The binder, a nanobody, covers a patch of its target where a short, largely hydrophobic strand lies among helices and loops, with charged side chains close by. That target is a type IV toxin-antitoxin system AbiEi family antitoxin domain-containing protein from Nocardiaceae, possibly just one domain of it.

Target sequence: MGVYTVQQLMAQGFSTSGISRRSQSGELVRLLPKVYATEKPDYFGLCTGVTLWKPDAVLSHESAAWLWGLIEYEPRLVDVTVAPNVQSRSVPWVRIHRRRLVEVQLHRGLRVVSLEQTFVDVATSLSTPDLEKFFDNAIDHHLPWRRVAALCDTAQ

Starting nanobody: EVQLVESGGGLVEAGGSLRLSCVASGLKIDTYSTAWFRQVPGQEREFVSHISWIRGITYYADSVKGRFTISRDNAKNAMYLQMNELKPDDTAVYYCAAVNDGSAPYDNPDNYDFWGQGTQVTVSS

Residues are numbered sequentially along each chain, not by an antibody scheme. Among the nanobody's binding loops, CDR1 sits by target Val29 and Lys40, CDR2 reaches target Leu46, Glu74 through Leu77 and Trp93, and CDR3 follows the target strand at Arg30 through Leu32.

Every structure and outcome here is computed, not measured. Each candidate mutates the template, meaning the best design so far, and is judged against it.

## Arg55 to Ala, Pro105 to Asp

In CDR2, Arg55 rests against target Leu46, forms a salt bridge with Glu74 and hydrogen-bonds to the backbone of Glu74, Pro75 and Arg76. In CDR3, Pro105 grazes target Arg89 and Ser90. Would ordering this pair of mutations give me a better binder?

No, the prediction is a far worse one, with no reliable placement on the target. Losing arginine's polar network is a plausible cause, though the aspartate could contribute.

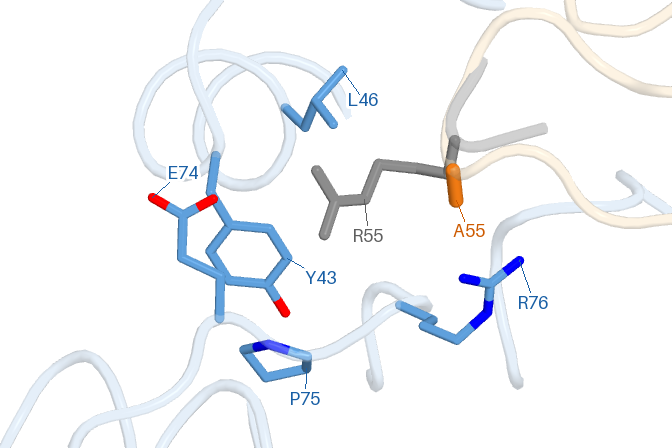
Arg55 to Ala, with the old side chain in gray, the new one in orange and target residues, including Leu46 and Glu74, in blue. Here and below, any dashes link polar atoms that lie close in one sampled model; the text follows the consensus of the predictions, so the two can differ.

## Asp30 to Ser, Arg55 to Gly

Asp30, in CDR1, hydrogen-bonds through its backbone to target Lys40, while Arg55 spans target Leu46 and Glu74. Should I worry that these mutations will wreck binding?

Yes, binding is predicted to worsen sharply, and no convincing complex emerges. Glycine removes the arginine side chain and may loosen the loop, but the serine's share is unknown.

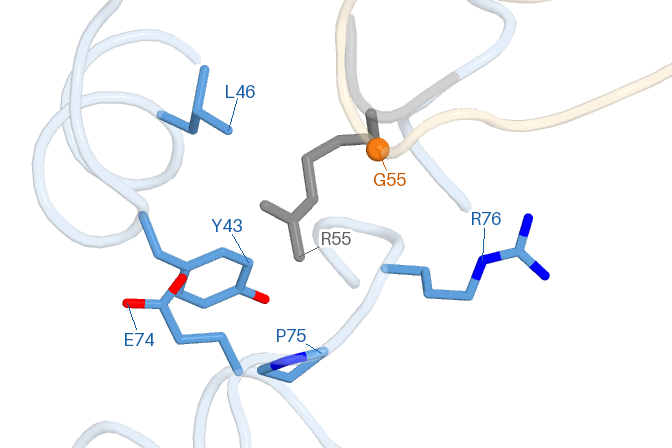
Arg55 to Gly beside target Leu46, Glu74, Pro75 and Arg76.

## Arg55 to Glu, Gly102 to Tyr

This candidate reverses the charge facing target Glu74 and enlarges Gly102 in CDR3, whose backbone hydrogen-bonds to target Trp93 and the Arg30 backbone. Would swapping the template for it improve our hit?

No, it is a large predicted setback, without a trustworthy pose to inspect. Charge repulsion, crowding by tyrosine or both could be responsible.

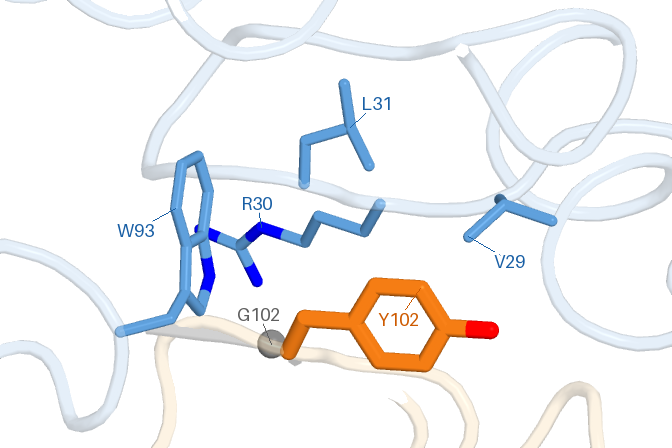
Gly102 to Tyr near target Val29, Arg30, Leu31 and Trp93.

## Trp53 to Phe

Trp53, in CDR2, lays its broad ring system against target Val29, Leu31 and Lys40. Would phenylalanine make the binder better?

Probably, yes: the prediction improves, and Phe53 joins the template. The new ring keeps the packing against target Val29 and gives up the rest. A smaller aromatic may be easier to accommodate, though the contacts alone don't explain the gain.

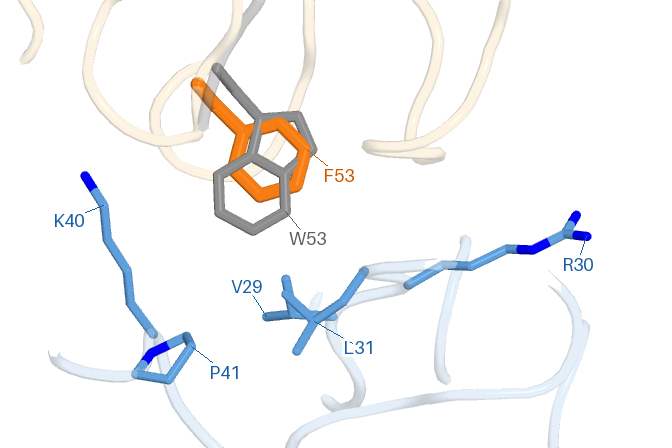
Trp53 to Phe beside target Val29, Leu31 and Lys40.

## Gly102 to Ala, Pro105 to Asp

Gly102 makes backbone hydrogen bonds with target Arg30 and Trp93, and Pro105 skims target Arg89 and Ser90. Does mutating them together impair binding?

Yes, predicted binding is impaired. Ala102 keeps those bonds and adds contact with target Leu31, which binder Ile54 stops touching. Asp105 stays at the fringe. The cost might come from the added methyl group, the new charge or the loss of proline's rigidity.

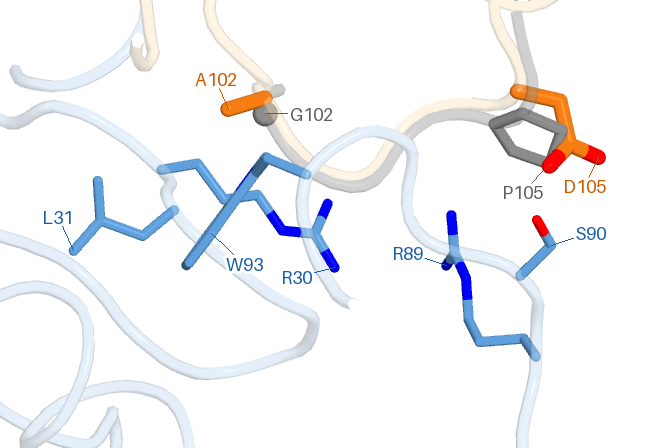
Gly102 to Ala and Pro105 to Asp near target Arg30, Leu31, Arg89, Ser90 and Trp93.

## Thr31 to Val, Ile57 to Leu

Thr31 in CDR1 leans on target Val29, and Ile57 in CDR2 nestles among target Arg76, Leu77 and Trp93. Would ordering this candidate get me a better binder?

No, it is predicted to be much worse and finds no dependable pose. Both mutations look conservative, and without contacts to examine, this candidate can't show which is at fault.

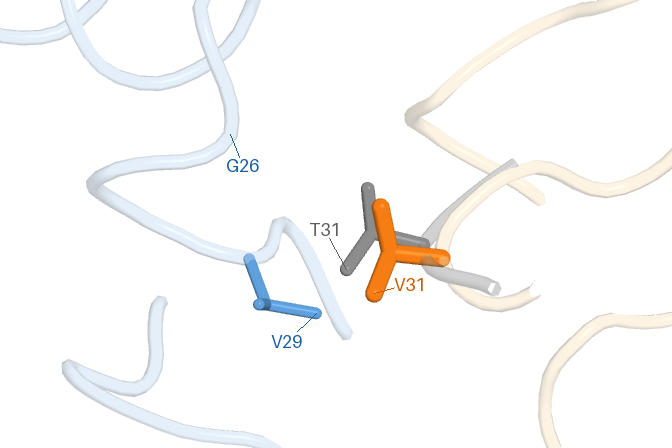
Thr31 to Val near target Gly26 and Val29, with the candidate laid onto the earlier design's pose.

## Tyr32 to His, Gly56 to Asp

Tyr32 in CDR1 hydrogen-bonds to the backbone of target Gln24, while Gly56 in CDR2 brushes target Arg76. I'm worried these mutations might spoil binding. Should I be?

No, they are predicted to enhance it, and both join Phe53 in the template. His32 has no lasting target contact, and Asp56 still only brushes Arg76. Elsewhere, binder Asp30 regains its backbone bond to target Lys40, and binder framework Arg72 comes near that same lysine, a pairing of like charges. Aspartate may suit the positive charge of target Arg76, but the contacts offer no clear explanation, and neither mutation can take sole credit.

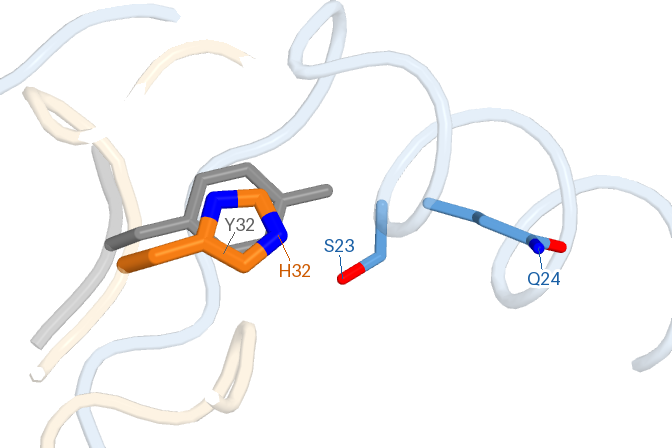
Tyr32 to His near target Ser23 and Gln24.

## Thr31 to Val

In this template, Thr31 makes only glancing contact with target Gly26 and Val29. Would switching to valine improve our hit?

No, it is predicted to be a lateral move, so threonine stays. Valine is similar in size and touches the same residues just as lightly, which suggests the hydroxyl matters little here.

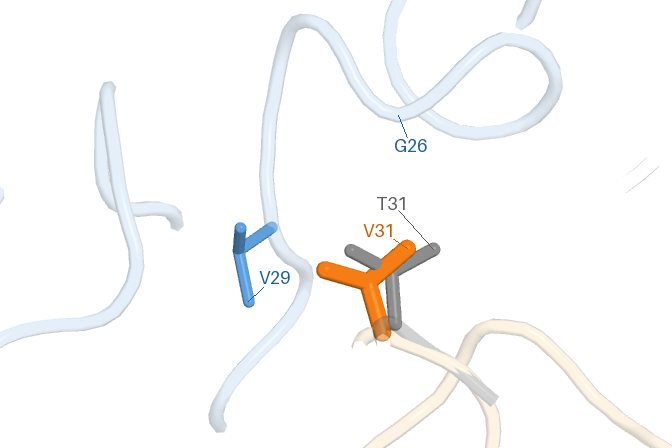
Thr31 to Val beside target Gly26 and Val29.

## Ile29 to Val, Ile57 to Leu

Binder Ile29, in CDR1, has no consistent target contact, whereas Ile57 fits against target Arg76, Leu77 and Trp93. Would these mutations make the binder better?

Probably not; the prediction looks worse. Leu57 keeps the same neighbors, and the new valine stays off the interface. Binder Thr31 settles onto target Val29, while binder Asp30 loses its bond to target Lys40. Both candidates carrying Leu57 have now fallen short, hinting that isoleucine's branching fits better, though neither tests it alone.

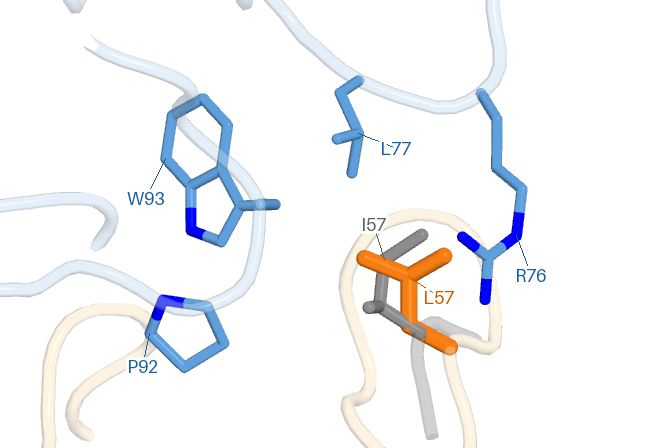
Ile57 to Leu among target Arg76, Leu77, Pro92 and Trp93.

## Gly102 to Ala

Gly102 holds target Arg30 and Trp93 through its backbone. Does alanine by itself impair binding?

No, predicted binding is left intact, though with no gain the template keeps glycine. Ala102 preserves those bonds and touches target Leu31, while binder Ser103 loses its backbone bond to that leucine, perhaps an even trade. This points to Asp105 as the trouble in the earlier pair, although the template has since changed.

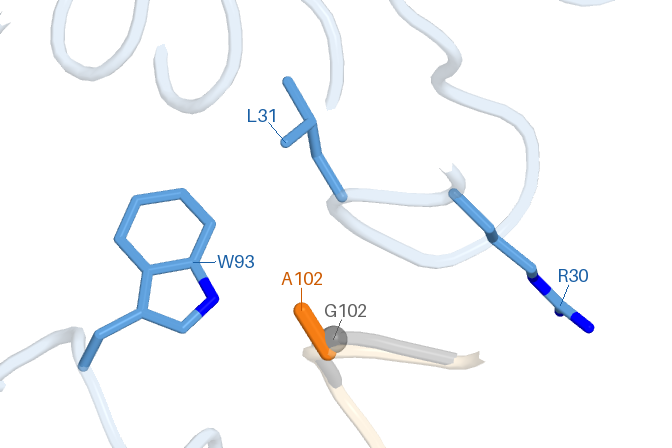
Gly102 to Ala beside target Arg30, Leu31 and Trp93.

## Asp101 to Met

Asp101, in CDR3, lies against target Arg30 and forms a salt bridge with it. Would ordering the methionine version give me a better binder?

No, a worse one is predicted. Met101 spreads along target Arg30 through Pro33, and binder Ala104 gains packing and a backbone bond with target Ser90. But the salt bridge goes, as do the backbone bonds from binder Gly102 to target Arg30 and Trp93 and from binder Ser103 to target Leu31. The extra hydrophobic contact apparently can't repay that loss.

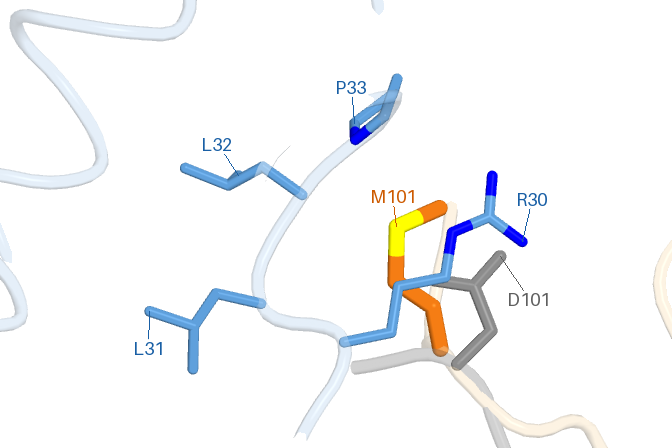
Asp101 to Met along target Arg30, Leu31, Leu32 and Pro33.

## Asn100 to His, Ser103 to Lys

In CDR3, Asn100 hydrogen-bonds to the backbone of target Ser23. Ser103 tucks against target Leu32 and Val91, its backbone bonding to Leu31 and Arg89. Should I fear for binding if both change?

Yes, it is predicted to suffer badly. His100 touches target Ser23 without the hydrogen bond, Lys103 merely grazes target Pro92, and binder Gly102 loses its bond to target Arg30. Lysine may be too long for serine's niche, though histidine could share the blame.

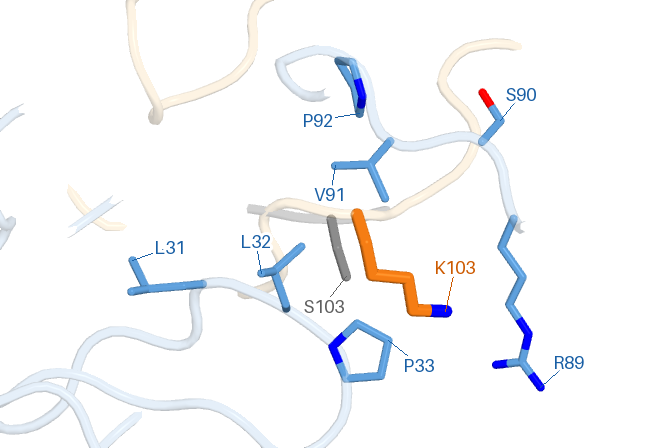
Ser103 to Lys near target Leu31, Leu32, Arg89, Val91 and Pro92.

## Ser103 to Asn

Here Ser103 changes alone, in its spot between target Leu31 and Leu32 on one side and Arg89 and Val91 on the other. Would trading the template for this candidate improve our hit?

No, the prediction is a major setback. Asn103 touches target Pro33 and Val91 but lacks serine's backbone bonds, and binder Asp30 lets go of target Lys40. Even a modestly larger side chain seems to push the loop out of place.

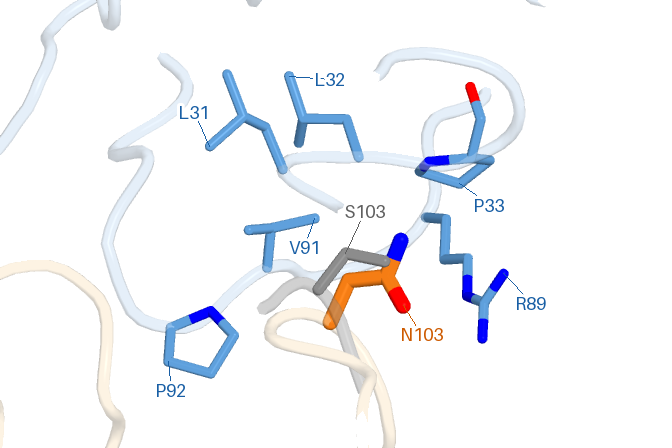
Ser103 to Asn near target Leu31, Leu32, Pro33, Arg89 and Val91.

## Arg55 to Trp

In the current template, Arg55 contacts target Leu46, pairs with Glu74 and hydrogen-bonds to the Pro75 backbone. Would tryptophan make the binder better?

Probably not; it looks far worse, with no credible predicted pose. A rigid, neutral ring presumably can't replace arginine's reach and charge, and this time no second mutation clouds the result.

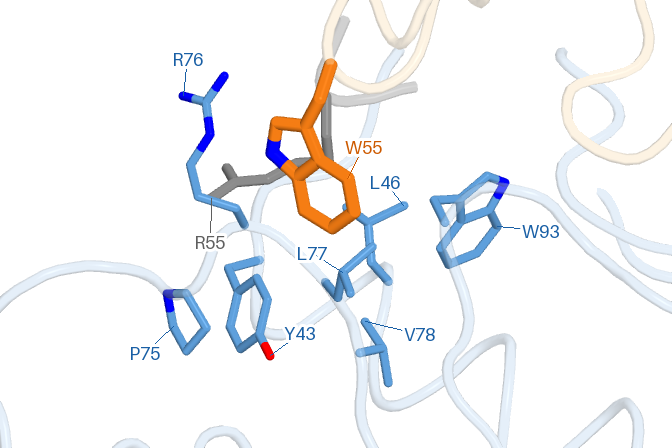
Arg55 to Trp near target Tyr43, Leu46, Pro75 and Trp93.

## Gly102 to Phe

Gly102 lies close to the target strand, bonded to Arg30 and nearby Trp93. Does an aromatic ring here impair binding?

Yes, predicted binding is severely impaired. Phe102 touches target Val29, Arg30 and Leu31 but forfeits glycine's hydrogen bonds. Binder Ser103 loses its bond to target Leu31 and its contact with Val91, and binder Asp30 releases target Lys40. Since alanine is tolerated, the likely problem is bulk that holds the backbones apart.

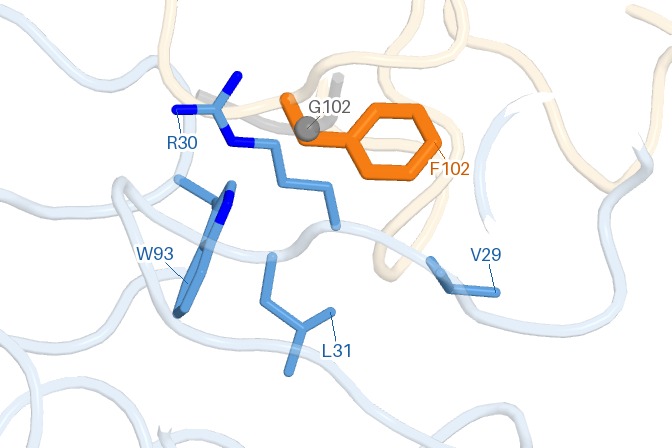
Gly102 to Phe beside target Val29, Arg30, Leu31 and Trp93.

## Arg55 to Met

Arg55 combines packing against target Leu46 with polar bonds to Glu74 and Pro75. Methionine is also long and flexible, but uncharged. Would ordering it give me a better binder?

No, a far worse one is expected. Met55 touches target Tyr43, Leu46, Arg76, Leu77 and Trp93, and binder Tyr106 reaches target Pro92. Yet arginine's polar bonds vanish, along with those from binder Asp30 to target Lys40 and binder Ser103 to target Leu31. This site appears to need charge and hydrogen-bond donors as well as packing.

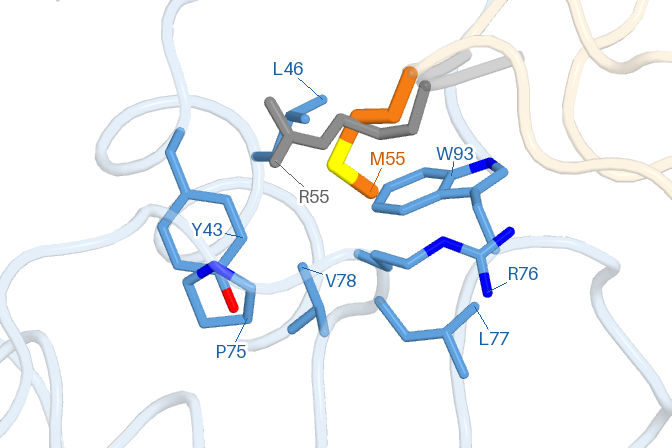
Arg55 to Met among target Tyr43, Leu46, Arg76, Leu77 and Trp93.

## Asp101 to Ile, Ala104 to Pro

Asp101 pairs with target Arg30, while Ala104, further along CDR3, lightly touches target Arg89 and Pro92. Should I worry about mutating them?

Yes, predicted binding drops steeply. Ile101 meets target Arg30, Leu32 and Pro33 without a salt bridge, and Pro104 just skims target Pro92. Binder Ser103 loses its hold on target Leu31 and Leu32. The missing charge fits the earlier Met101 result, but proline may also distort the loop.

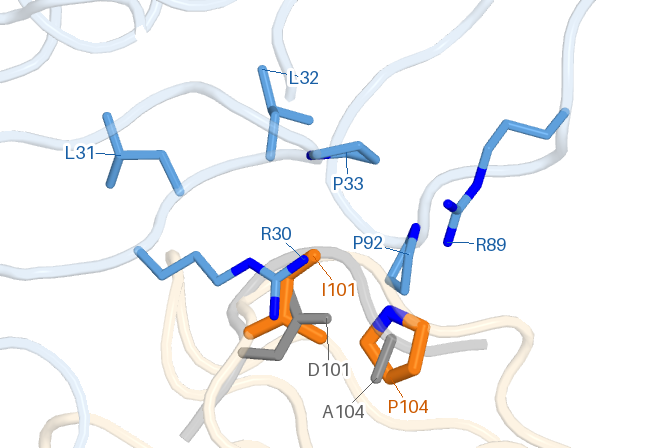
Asp101 to Ile and Ala104 to Pro near target Arg30, Leu32, Pro33, Arg89 and Pro92.

## Gly102 to Ala, Pro105 to Val

Gly102 bonds to target Arg30 and Trp93, and Pro105 sits loosely by target Arg89 and Ser90. Would adopting this pair improve our hit?

No, the prediction is about level, and the template stands. Ala102 again keeps its backbone bonds and touches target Leu31, while binder Ser103 loses its bond there. Val105 grazes target Ser90. Proline therefore seems dispensable, and aspartate's apparent cost may reflect its charge or polarity.

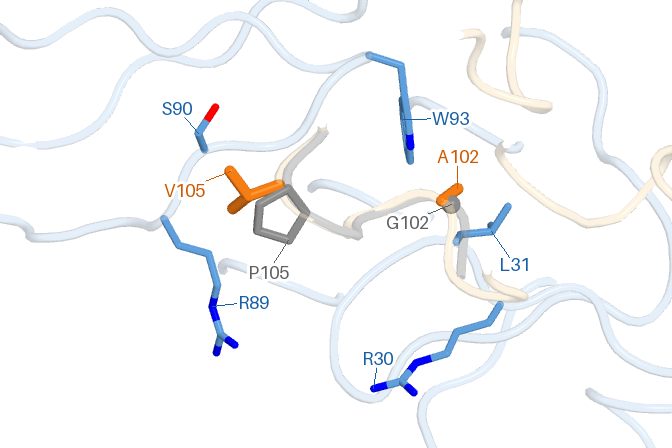
Gly102 to Ala and Pro105 to Val near target Arg30, Leu31, Arg89, Ser90 and Trp93.

## What this target wants

The best design carries Tyr32 to His, Trp53 to Phe and Gly56 to Asp. It is predicted to be far better than the start, with moderate confidence in its modelled interface.

Final nanobody: EVQLVESGGGLVEAGGSLRLSCVASGLKIDTHSTAWFRQVPGQEREFVSHISFIRDITYYADSVKGRFTISRDNAKNAMYLQMNELKPDDTAVYYCAAVNDGSAPYDNPDNYDFWGQGTQVTVSS

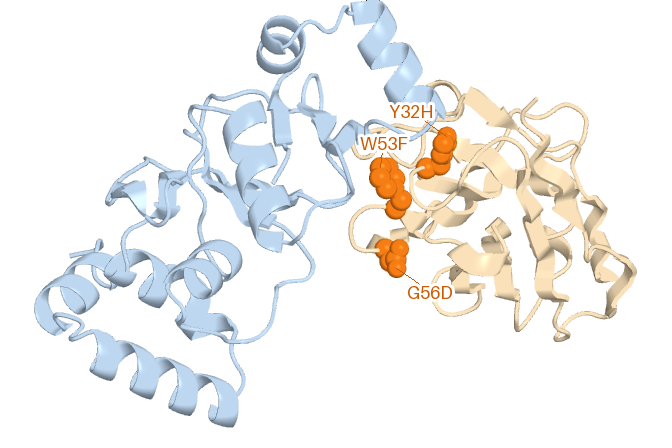
The whole final complex, with the target in pale blue, the binder in pale orange and side chains that differ from the start as orange spheres.

In CDR2, the predictions favor arginine at 55, where it meets target Leu46, Glu74 and the Pro75 backbone. Every candidate replacing it fares far worse. Around it, binder Ile54, Ile57 and Tyr59 cover the hydrophobic surface of target Leu46, Leu77, Pro92 and Trp93. Phenylalanine is preferred to tryptophan at binder position 53, and His32 and Asp56 are supported only as a pair.

In CDR3, they favor aspartate at 101 facing target Arg30, followed by small residues that let the backbone pair with the target strand: glycine or alanine at 102 and serine at 103. Binder Asn100 adds a hydrogen bond to target Ser23. At the edges, binder positions 31 and 105 can accept valine without benefit.

The predictions argue against bulk at binder positions 102 and 103 and, less firmly, against leucine at 57 and aspartate at 105. Above all, they argue against trading the salt bridges at 55 and 101 for hydrophobic side chains, even ones that touch more of the target.